Substitutions in a minibinder against N(4)-acetylcytidine amidohydrolase

The target is N(4)-acetylcytidine amidohydrolase from Enterobacteriaceae.

Target sequence: MQPNDITFFQRFQNDILAGRKTITIRDASESHFKAGDVLRVGRFEDDGYFCTIEVTGTSTVTLDTLNEKHAQQENMSLDELKRVIAEIYPNQTQFYVIDFKCL

Starting minibinder: MSEEELFQMAFQKARNLLGEEIAEKMRSIVREVVENFMKDYEKSPKKTGRFLYNLMRKRVKEKGLEKEIGEDKLDRLLLIMQNLFRQAAN

Structure prediction before any mutation:
């Protein structure tokens, strides 16, 4: 079986399958994806495959350039998104937005 | 970095995220997670991360803390601790 290329927490699975979640924000360890890449997606909790996505675009952001579109996709206010990202990645200044669609 | 130093840092992150009352209930769980990290992380970081998250969820459930913490904050705590552990391994 092919390994998964990327994982999400299980609570996001239905949003991804429904097309409600179409971005993720990652650090440099996941900065190598390019538009057109076809990725196997697994649940973080058990690495169980649940869908395949196509990367539709990539971009970089900082805490200052995060915007309301990012916040809406993460279901939080922009101020809360900035706090959450700073809590998770306290010593990082650049983040990678991966746009995708479920195939 | 020593295990005790890492625990104190991880526990401070838990206090910041969850508040003092809930974090105190989580103290033994955070310590167990740090102890298991210290044993296994360099060998298999991704498998260790998944194991530690599932261990933390199991212990939270055993202590009846699921509703007090909430799934979102537990996921966030895991990610915060994984980043802390990754930096400590460097």
């Amino acid at each position: 079986m092919q390994p998964n290329d990327i994982t999400f927490f299980q609570r996001f699975q239905n949003d991804i399958l429904a097309g409600r979640k179409t971005i993720t924000i990652r650090d440099a360890s996941e900065s190598h994806f390019k538009a057109g890449d076809v990725l196997r997606v697994g649940r973080f909790e058990d690495d169980g495959y649940f869908c395949t996505i196509e990367v539709t675009g990539t971009s970089t952001v900082t805490l200052d350039t995060l915007n309301e579109k990012h916040a809406q996709q993460e279901n939080m206010s922009l101020d809360e998104l900035k706090r959450v990202i700073a809590e998770i990645y306290p010593n990082q200044t650049q983040f990678y937005v991966i746009d995708f669609k479920c195939l | 970095m020593s295990e005790e130093e890492l625990f104190q840092m991880a526990f401070q992150k838990a206090r910041n995220l969850l508040g003092e009352e809930i974090a105190e209930k989580m103290r033994s769980i955070v310590r167990e997670v740090v102890e298991n990290f210290m044993k296994d992380y360099e060998k298999s970081p991704k498998k260790t991360g998944r194991f530690l998250y599932n261990l933390m969820r199991k212990r939270v459930k055993e202590k009846g803390l699921e509703k007090e913490i909430g799934e979102d904050k537990l996921d966030r705590l895991l990610l915060i601790m994984q980043n802390l552990f990754r930096q400590a391994a460097n």

However plausible they look, the structures and binding effects below are all computed predictions, not measurements.

Mutant 1. With K43R and D72E, the binder is predicted to outperform the starting design. Binder position 43 lies in a loop and makes no lasting target contact as either residue. In helix 5, Glu72 still rests against target Arg11, but it loses the salt bridge Asp72 made and approaches the like charge of target Glu80. These contacts do not explain the gain. Both substitutions carry forward into the running best.

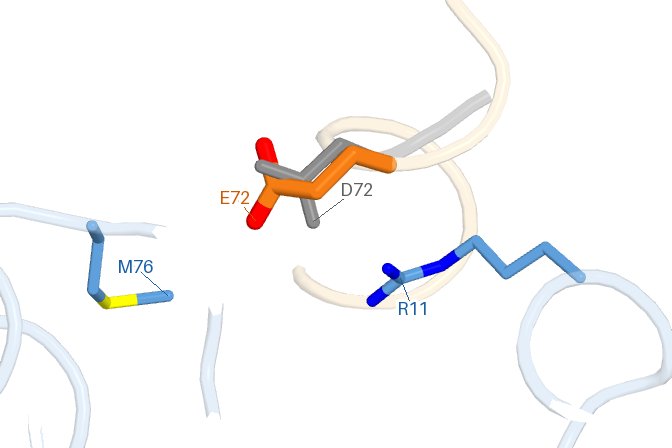
D72E near target Arg11 and Met76, with the old side chain in gray, the new one in orange and target residues in blue. In every panel, a dashed line is a polar contact in that particular model; the text counts only contacts that most of the models share.

Mutant 2. Swapped into the running best, T48V and G49A leave predicted binding about the same. Both sit in binder helix 3. Position 48 has no persistent target contact before or after, and Ala49, despite its added methyl group, only grazes target Phe44, as the glycine did. The pair is not kept.

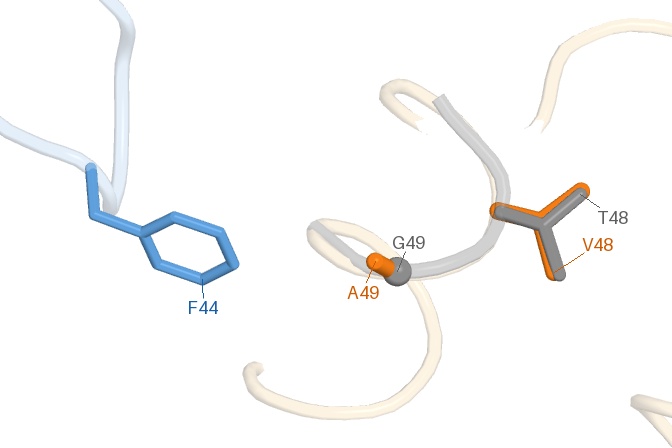
G49A and T48V, shown with target Phe44.

Mutant 3. Here is the call for Y53W, R76F and Q87T: predicted binding is down. Binder Tyr53 in helix 3 lies against target Phe9, Phe44 and Glu45, while the bulkier tryptophan keeps only Phe44. In helix 5, Phe76 stays on target Val84 and trades a salt bridge with target Glu80 for contact with Met76, and binder position 87 loses a faint touch on target Asn91. These losses may outweigh a new salt bridge from binder Lys13 to target Glu87. The running best stands.

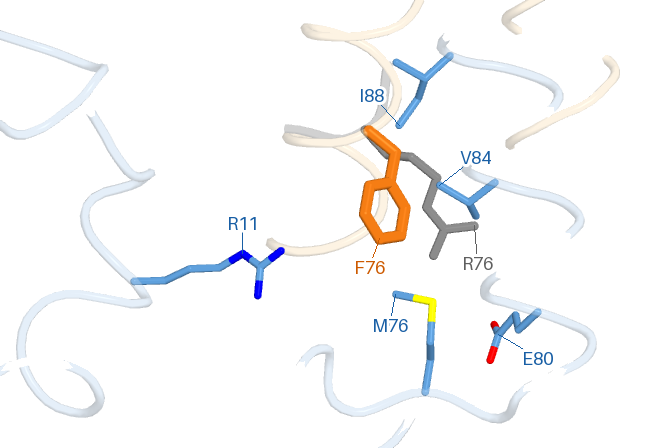
R76F among target Arg11, Met76, Glu80, Val84 and Ile88.

Mutant 4. The binder is modified through R50E and N83S, and its predicted affinity falls sharply. In the running best, Arg50 of helix 3 lies along the target loop from Phe44 to Asp47, hydrogen bonding to the Phe44 backbone and pairing with Asp47. Binder Asn83 in helix 5 hydrogen bonds to the backbone of target Ile88. The mutant cannot be placed reliably, but glutamate would plausibly be repelled by that acidic loop, and serine may be too short to replace asparagine. Neither is kept.

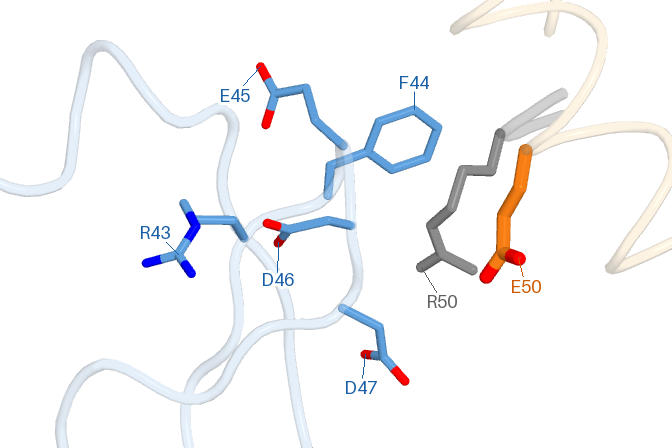
R50E laid onto the earlier design's pose, beside target Arg43 through Asp47.

Mutant 5. Assessed with E72W and I80H, the binder is predicted to underperform the running best by a wide margin. Both positions are in helix 5, where Glu72 had met target Arg11 and Ile80 had leaned on target Glu87 and Ile88. No trustworthy bound arrangement emerges. A bulky ring at 72 or a more polar side chain at 80 could be responsible, and both are dropped.

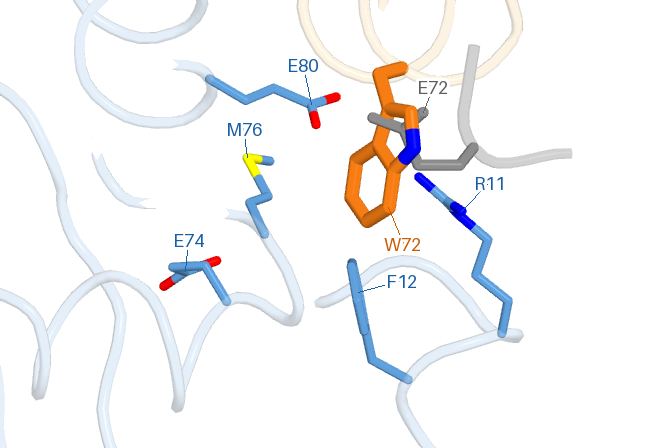
E72W with target Arg11, Phe12, Glu74, Met76 and Glu80.

Mutant 6. Introduced into the running best, G49A and E71Q boost predicted binding. Binder Ala49 again just brushes target Phe44, while Gln71 in helix 5 touches target Arg11 more lightly than the glutamate did. The contacts offer no clear reason for the improvement. The flat result of mutant 2 hints that E71Q matters more, but G49A had a different partner there, so neither is isolated. Both carry forward.

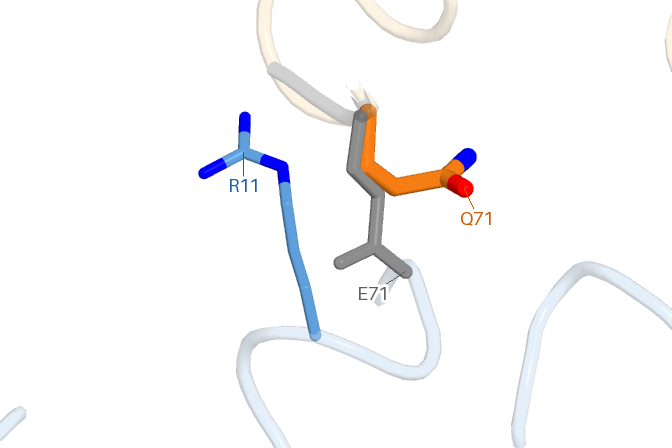
E71Q beside target Arg11.

Mutant 7. The call for R50V and I80R is that predicted binding is far down. With no dependable model of the complex, the explanation has to come from what is removed. Valine has neither the reach nor the charge that let binder Arg50 pair with target Asp47. Arginine at binder position 80 might suit target Glu87, but it replaces a compact hydrophobic partner for target Ile88. The running best is unchanged.

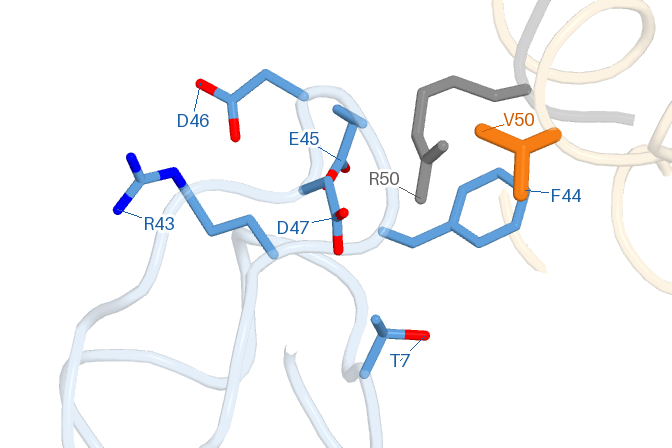
R50V laid onto the earlier design's pose, with target Thr7 and Arg43 through Asp47.

Mutant 8. When the binder takes Q71K and E72L, its modelled affinity falls. Binder Lys71 forms a salt bridge with target Glu45, and binder Asn83 gains a hydrogen bond to target Gln92. Leu72, however, hardly reaches target Arg11, which Glu72 lay against. Losing an acidic neighbor for that arginine may cost more than the new contacts return, though the two substitutions cannot be separated. Neither is retained.

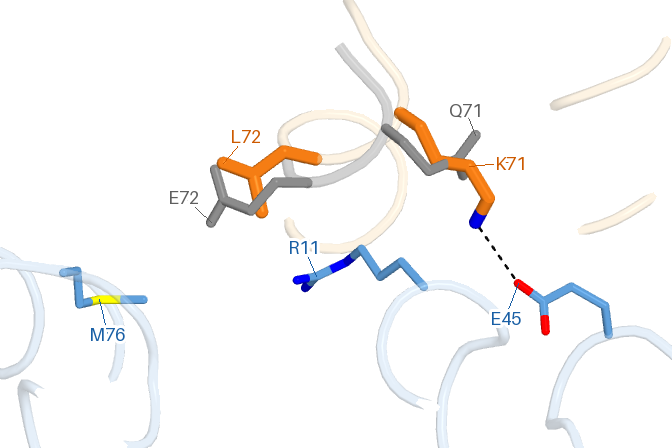
Q71K and E72L with target Arg11, Glu45 and Met76.

Mutant 9. With L79K and N83Y in helix 5, the binder is expected to do far worse than the running best. Lys79 keeps the leucine's contacts with target Phe9 and Ile88, but a charge between hydrophobic side chains is probably costly. Binder Tyr83 reaches target Tyr89 and Pro90 and hydrogen bonds to Gln92, giving up the bond to the Ile88 backbone. Binder Arg50 also loses its packing against target Phe44. Both substitutions are discarded.

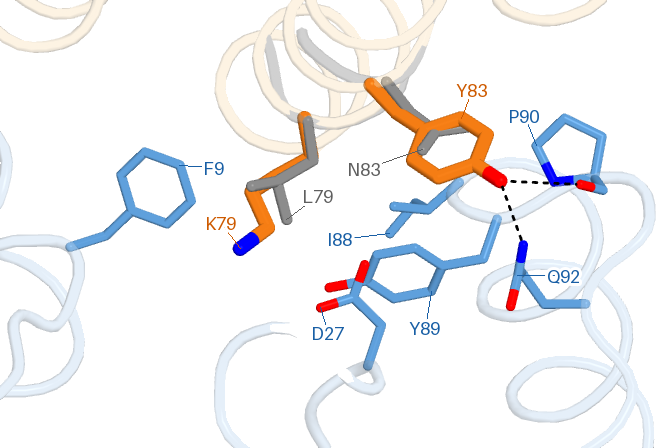
N83Y and L79K with target Phe9, Asp27, Ile88, Tyr89, Pro90 and Gln92.

Mutant 10. Swapped into helix 3, N54M and R57Y severely impair predicted binding. Binder Asn54 hydrogen bonds to the backbone of target Glu45, whereas methionine lacks the amide and only skims that residue. Tyr57 loses the arginine's slight contact with the same glutamate, and binder Arg50 no longer lies against target Phe44. The lost backbone bond is a likely contributor. The running best stays.

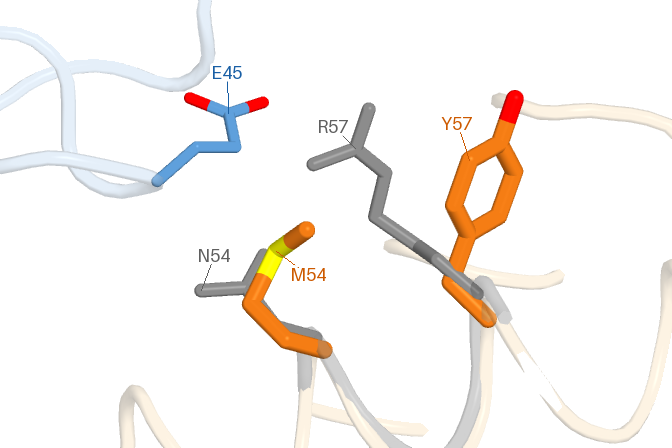
N54M and R57Y near target Glu45.

Mutant 11. For E72D, D75Y and I80M, all in helix 5, computed binding is down steeply. Binder Asp75 had touched target Phe9 and formed a salt bridge with target Arg11, which tyrosine cannot replace. Met80 changes the shape offered to target Glu87 and Ile88, and Asp72 restores the starting residue. The mutant's position on the target is too uncertain to show which change matters, and none is kept.

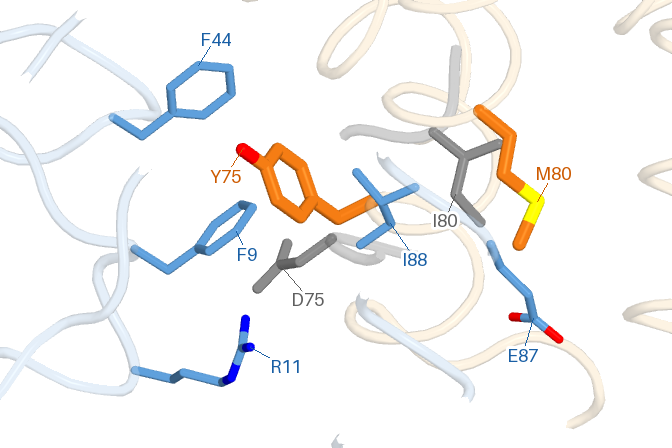
D75Y and I80M with target Phe9, Arg11, Phe44, Glu87 and Ile88.

Mutant 12. The binder is altered through Q71S and L78I, and its predicted affinity falls. Ser71, like the glutamine, makes only glancing contact with target Arg11. Binder Leu78 in helix 5 spans target Phe9 and Phe44, but isoleucine reaches only Phe9, and binder Arg50 loses its Phe44 packing too. Branching closer to the backbone may fit this aromatic pair less well. Neither substitution carries forward.

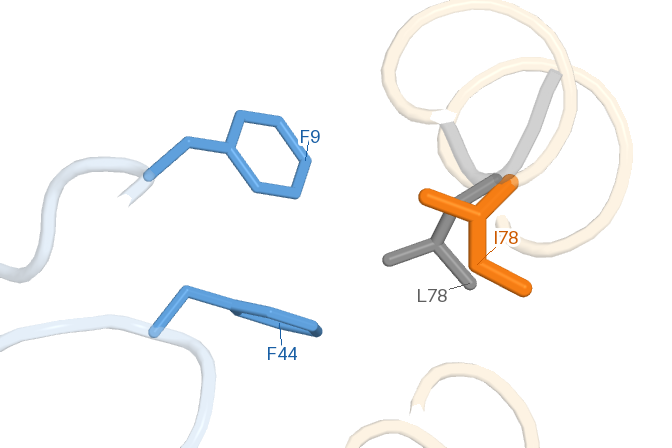
L78I beside target Phe9 and Phe44.

Mutant 13. Assessed with R50V, E72D and D75L, the binder is predicted to trail far behind the running best. Valine and leucine remove the charges behind the salt bridges from binder Arg50 to target Asp47 and from binder Asp75 to target Arg11, while E72D shortens another neighbor of Arg11. Lost charge pairing is a reasonable inference, although no convincing complex is available to check it. All three are dropped.

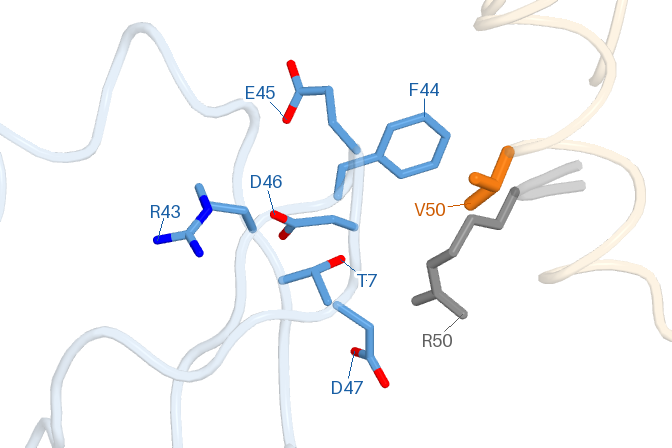
R50V with target Thr7 and Arg43 through Asp47.

Mutant 14. Placed in the running best, L17H, D40L and Y41R boost modelled binding. In binder helix 1, Leu17 scarcely reached target Glu87, whereas histidine settles against it and forms a hydrogen bond. Binder positions 40 and 41 in helix 2 make no lasting target contact either way, and binder Ala49 now sits against target Phe44. A polar partner for the glutamate makes chemical sense, but histidine cannot take the credit alone. All three carry forward.

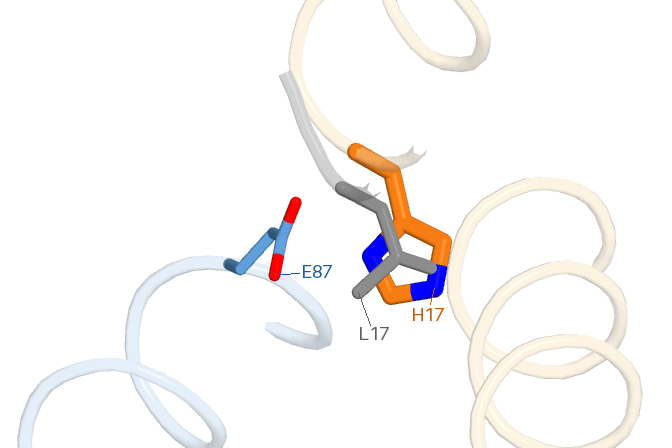
L17H beside target Glu87.

Mutant 15. Here is the call for A49R and R50H: predicted binding is far lower. Binder Arg49 maintains contact with target Phe44, but His50 touches only target Asp47, losing the salt bridge and the backbone hydrogen bond. Binder Lys46 picks up a salt bridge with Asp47, while binder Leu78 loses target Phe9. Nearby positive charges apparently cannot stand in for the geometry of Arg50. The pair is not kept.

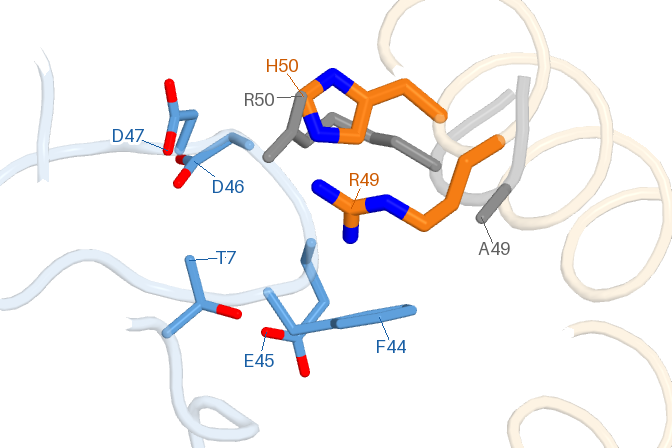
R50H and A49R with target Thr7 and Phe44 through Asp47.

Mutant 16. Once the binder carries Y53V and R76Y, its expected affinity falls a long way. Val53 retains target Phe44 but loses Phe9 and Glu45, as tryptophan did. Tyr76 keeps target Val84, adds target Met76 and removes a positive charge near target Arg11. Elsewhere, binder Arg57 pairs with target Glu45 and binder Gln82 meets target Phe44, but binder His17, Ala49 and Leu78 all lose packing. The interface seems to resettle less favorably, and the running best stands.

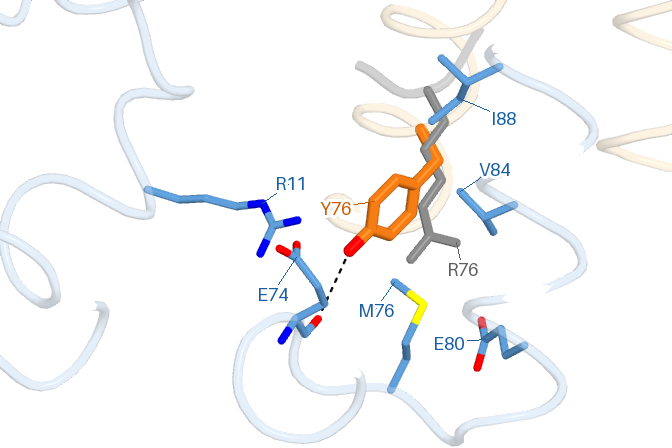
R76Y among target Arg11, Glu74, Met76, Glu80, Val84 and Ile88.

Mutant 17. With H17L, D75E and L78M, the binder is predicted to perform much like the running best. Glu75 preserves the salt bridge to target Arg11 and the contact with target Phe9, and binder Arg76 no longer sits close to Arg11. Leu17 gives up the hydrogen bond to target Glu87, and Met78 holds neither target phenylalanine. Either gains and losses cancel, or the contacts at 17 and 78 are less important than they look. None is adopted.

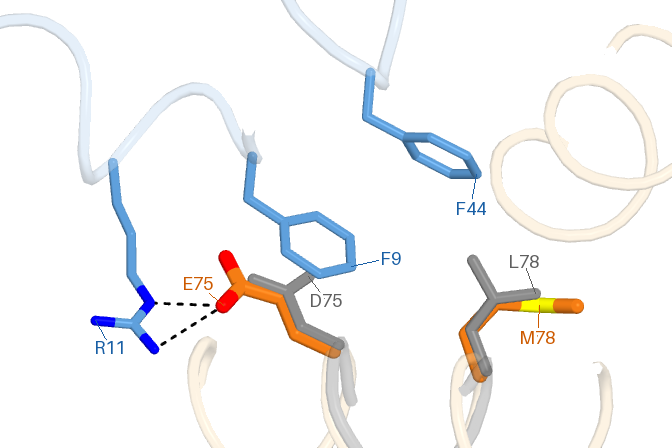
D75E and L78M with target Phe9, Arg11 and Phe44.

Mutant 18. Swapped into the running best, R50K, R57N and L78I greatly impair predicted binding. Lys50 stays against target Glu45 and Asp46 but makes neither the Phe44 backbone bond nor the Asp47 salt bridge, suggesting that arginine's guanidinium group offers more than charge. Asn57 loses a faint contact with target Glu45, and Ile78 again misses target Phe44. Binder Tyr53 gains a hydrogen bond to Glu45, while binder His17 loses packing against target Glu87. These substitutions are dropped.

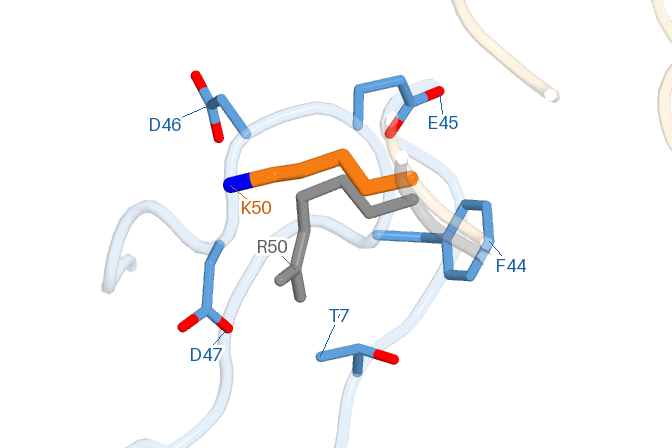
R50K with target Thr7 and Phe44 through Asp47.

The overall best is mutant 14, which carries L17H, D40L, Y41R, K43R, G49A, E71Q and D72E. It is predicted to bind far better than the starting design, and its interface is modelled with confidence.

Final sequence: MSEEELFQMAFQKARNHLGEEIAEKMRSIVREVVENFMKLRERSPKKTARFLYNLMRKRVKEKGLEKEIGQEKLDRLLLIMQNLFRQAAN

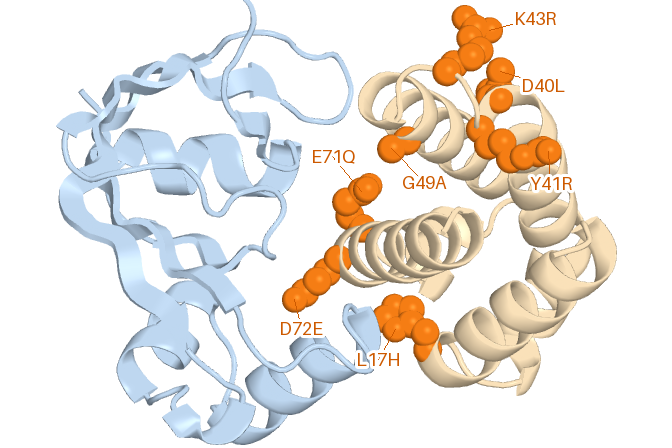
The whole final complex, with the target in pale blue, the binder in pale orange and side chains that differ from the start as orange spheres.

Against the target's loop from Phe44 to Asp47, the predictions favor arginine at binder position 50 and asparagine at 54, both hydrogen bonding to backbone. Every mutant replacing Arg50 fares far worse, even with lysine, though each includes other substitutions. Over target Phe9, Phe44 and Ile88, they favor binder Tyr53 and the aliphatic Leu78, Leu79 and Ile80, with a small Ala49 alongside and methionine tolerated at 78 in one combination.

Around that core, the favored binder has an acidic side chain at 75 and Glu72 for target Arg11, Arg76 against target Val84, and Asn83 for the target's Ile88 backbone and Gln92. Binder His17 offers an apparently dispensable bond to target Glu87, and binder Arg86, never varied, pairs with target Asp27. The predictions argue against combinations that put charge at 79 or 80, hydrophobic residues at 72 or 75, or aromatics at 76, and against trading a hydrogen bond to the target's backbone for new side-chain contacts.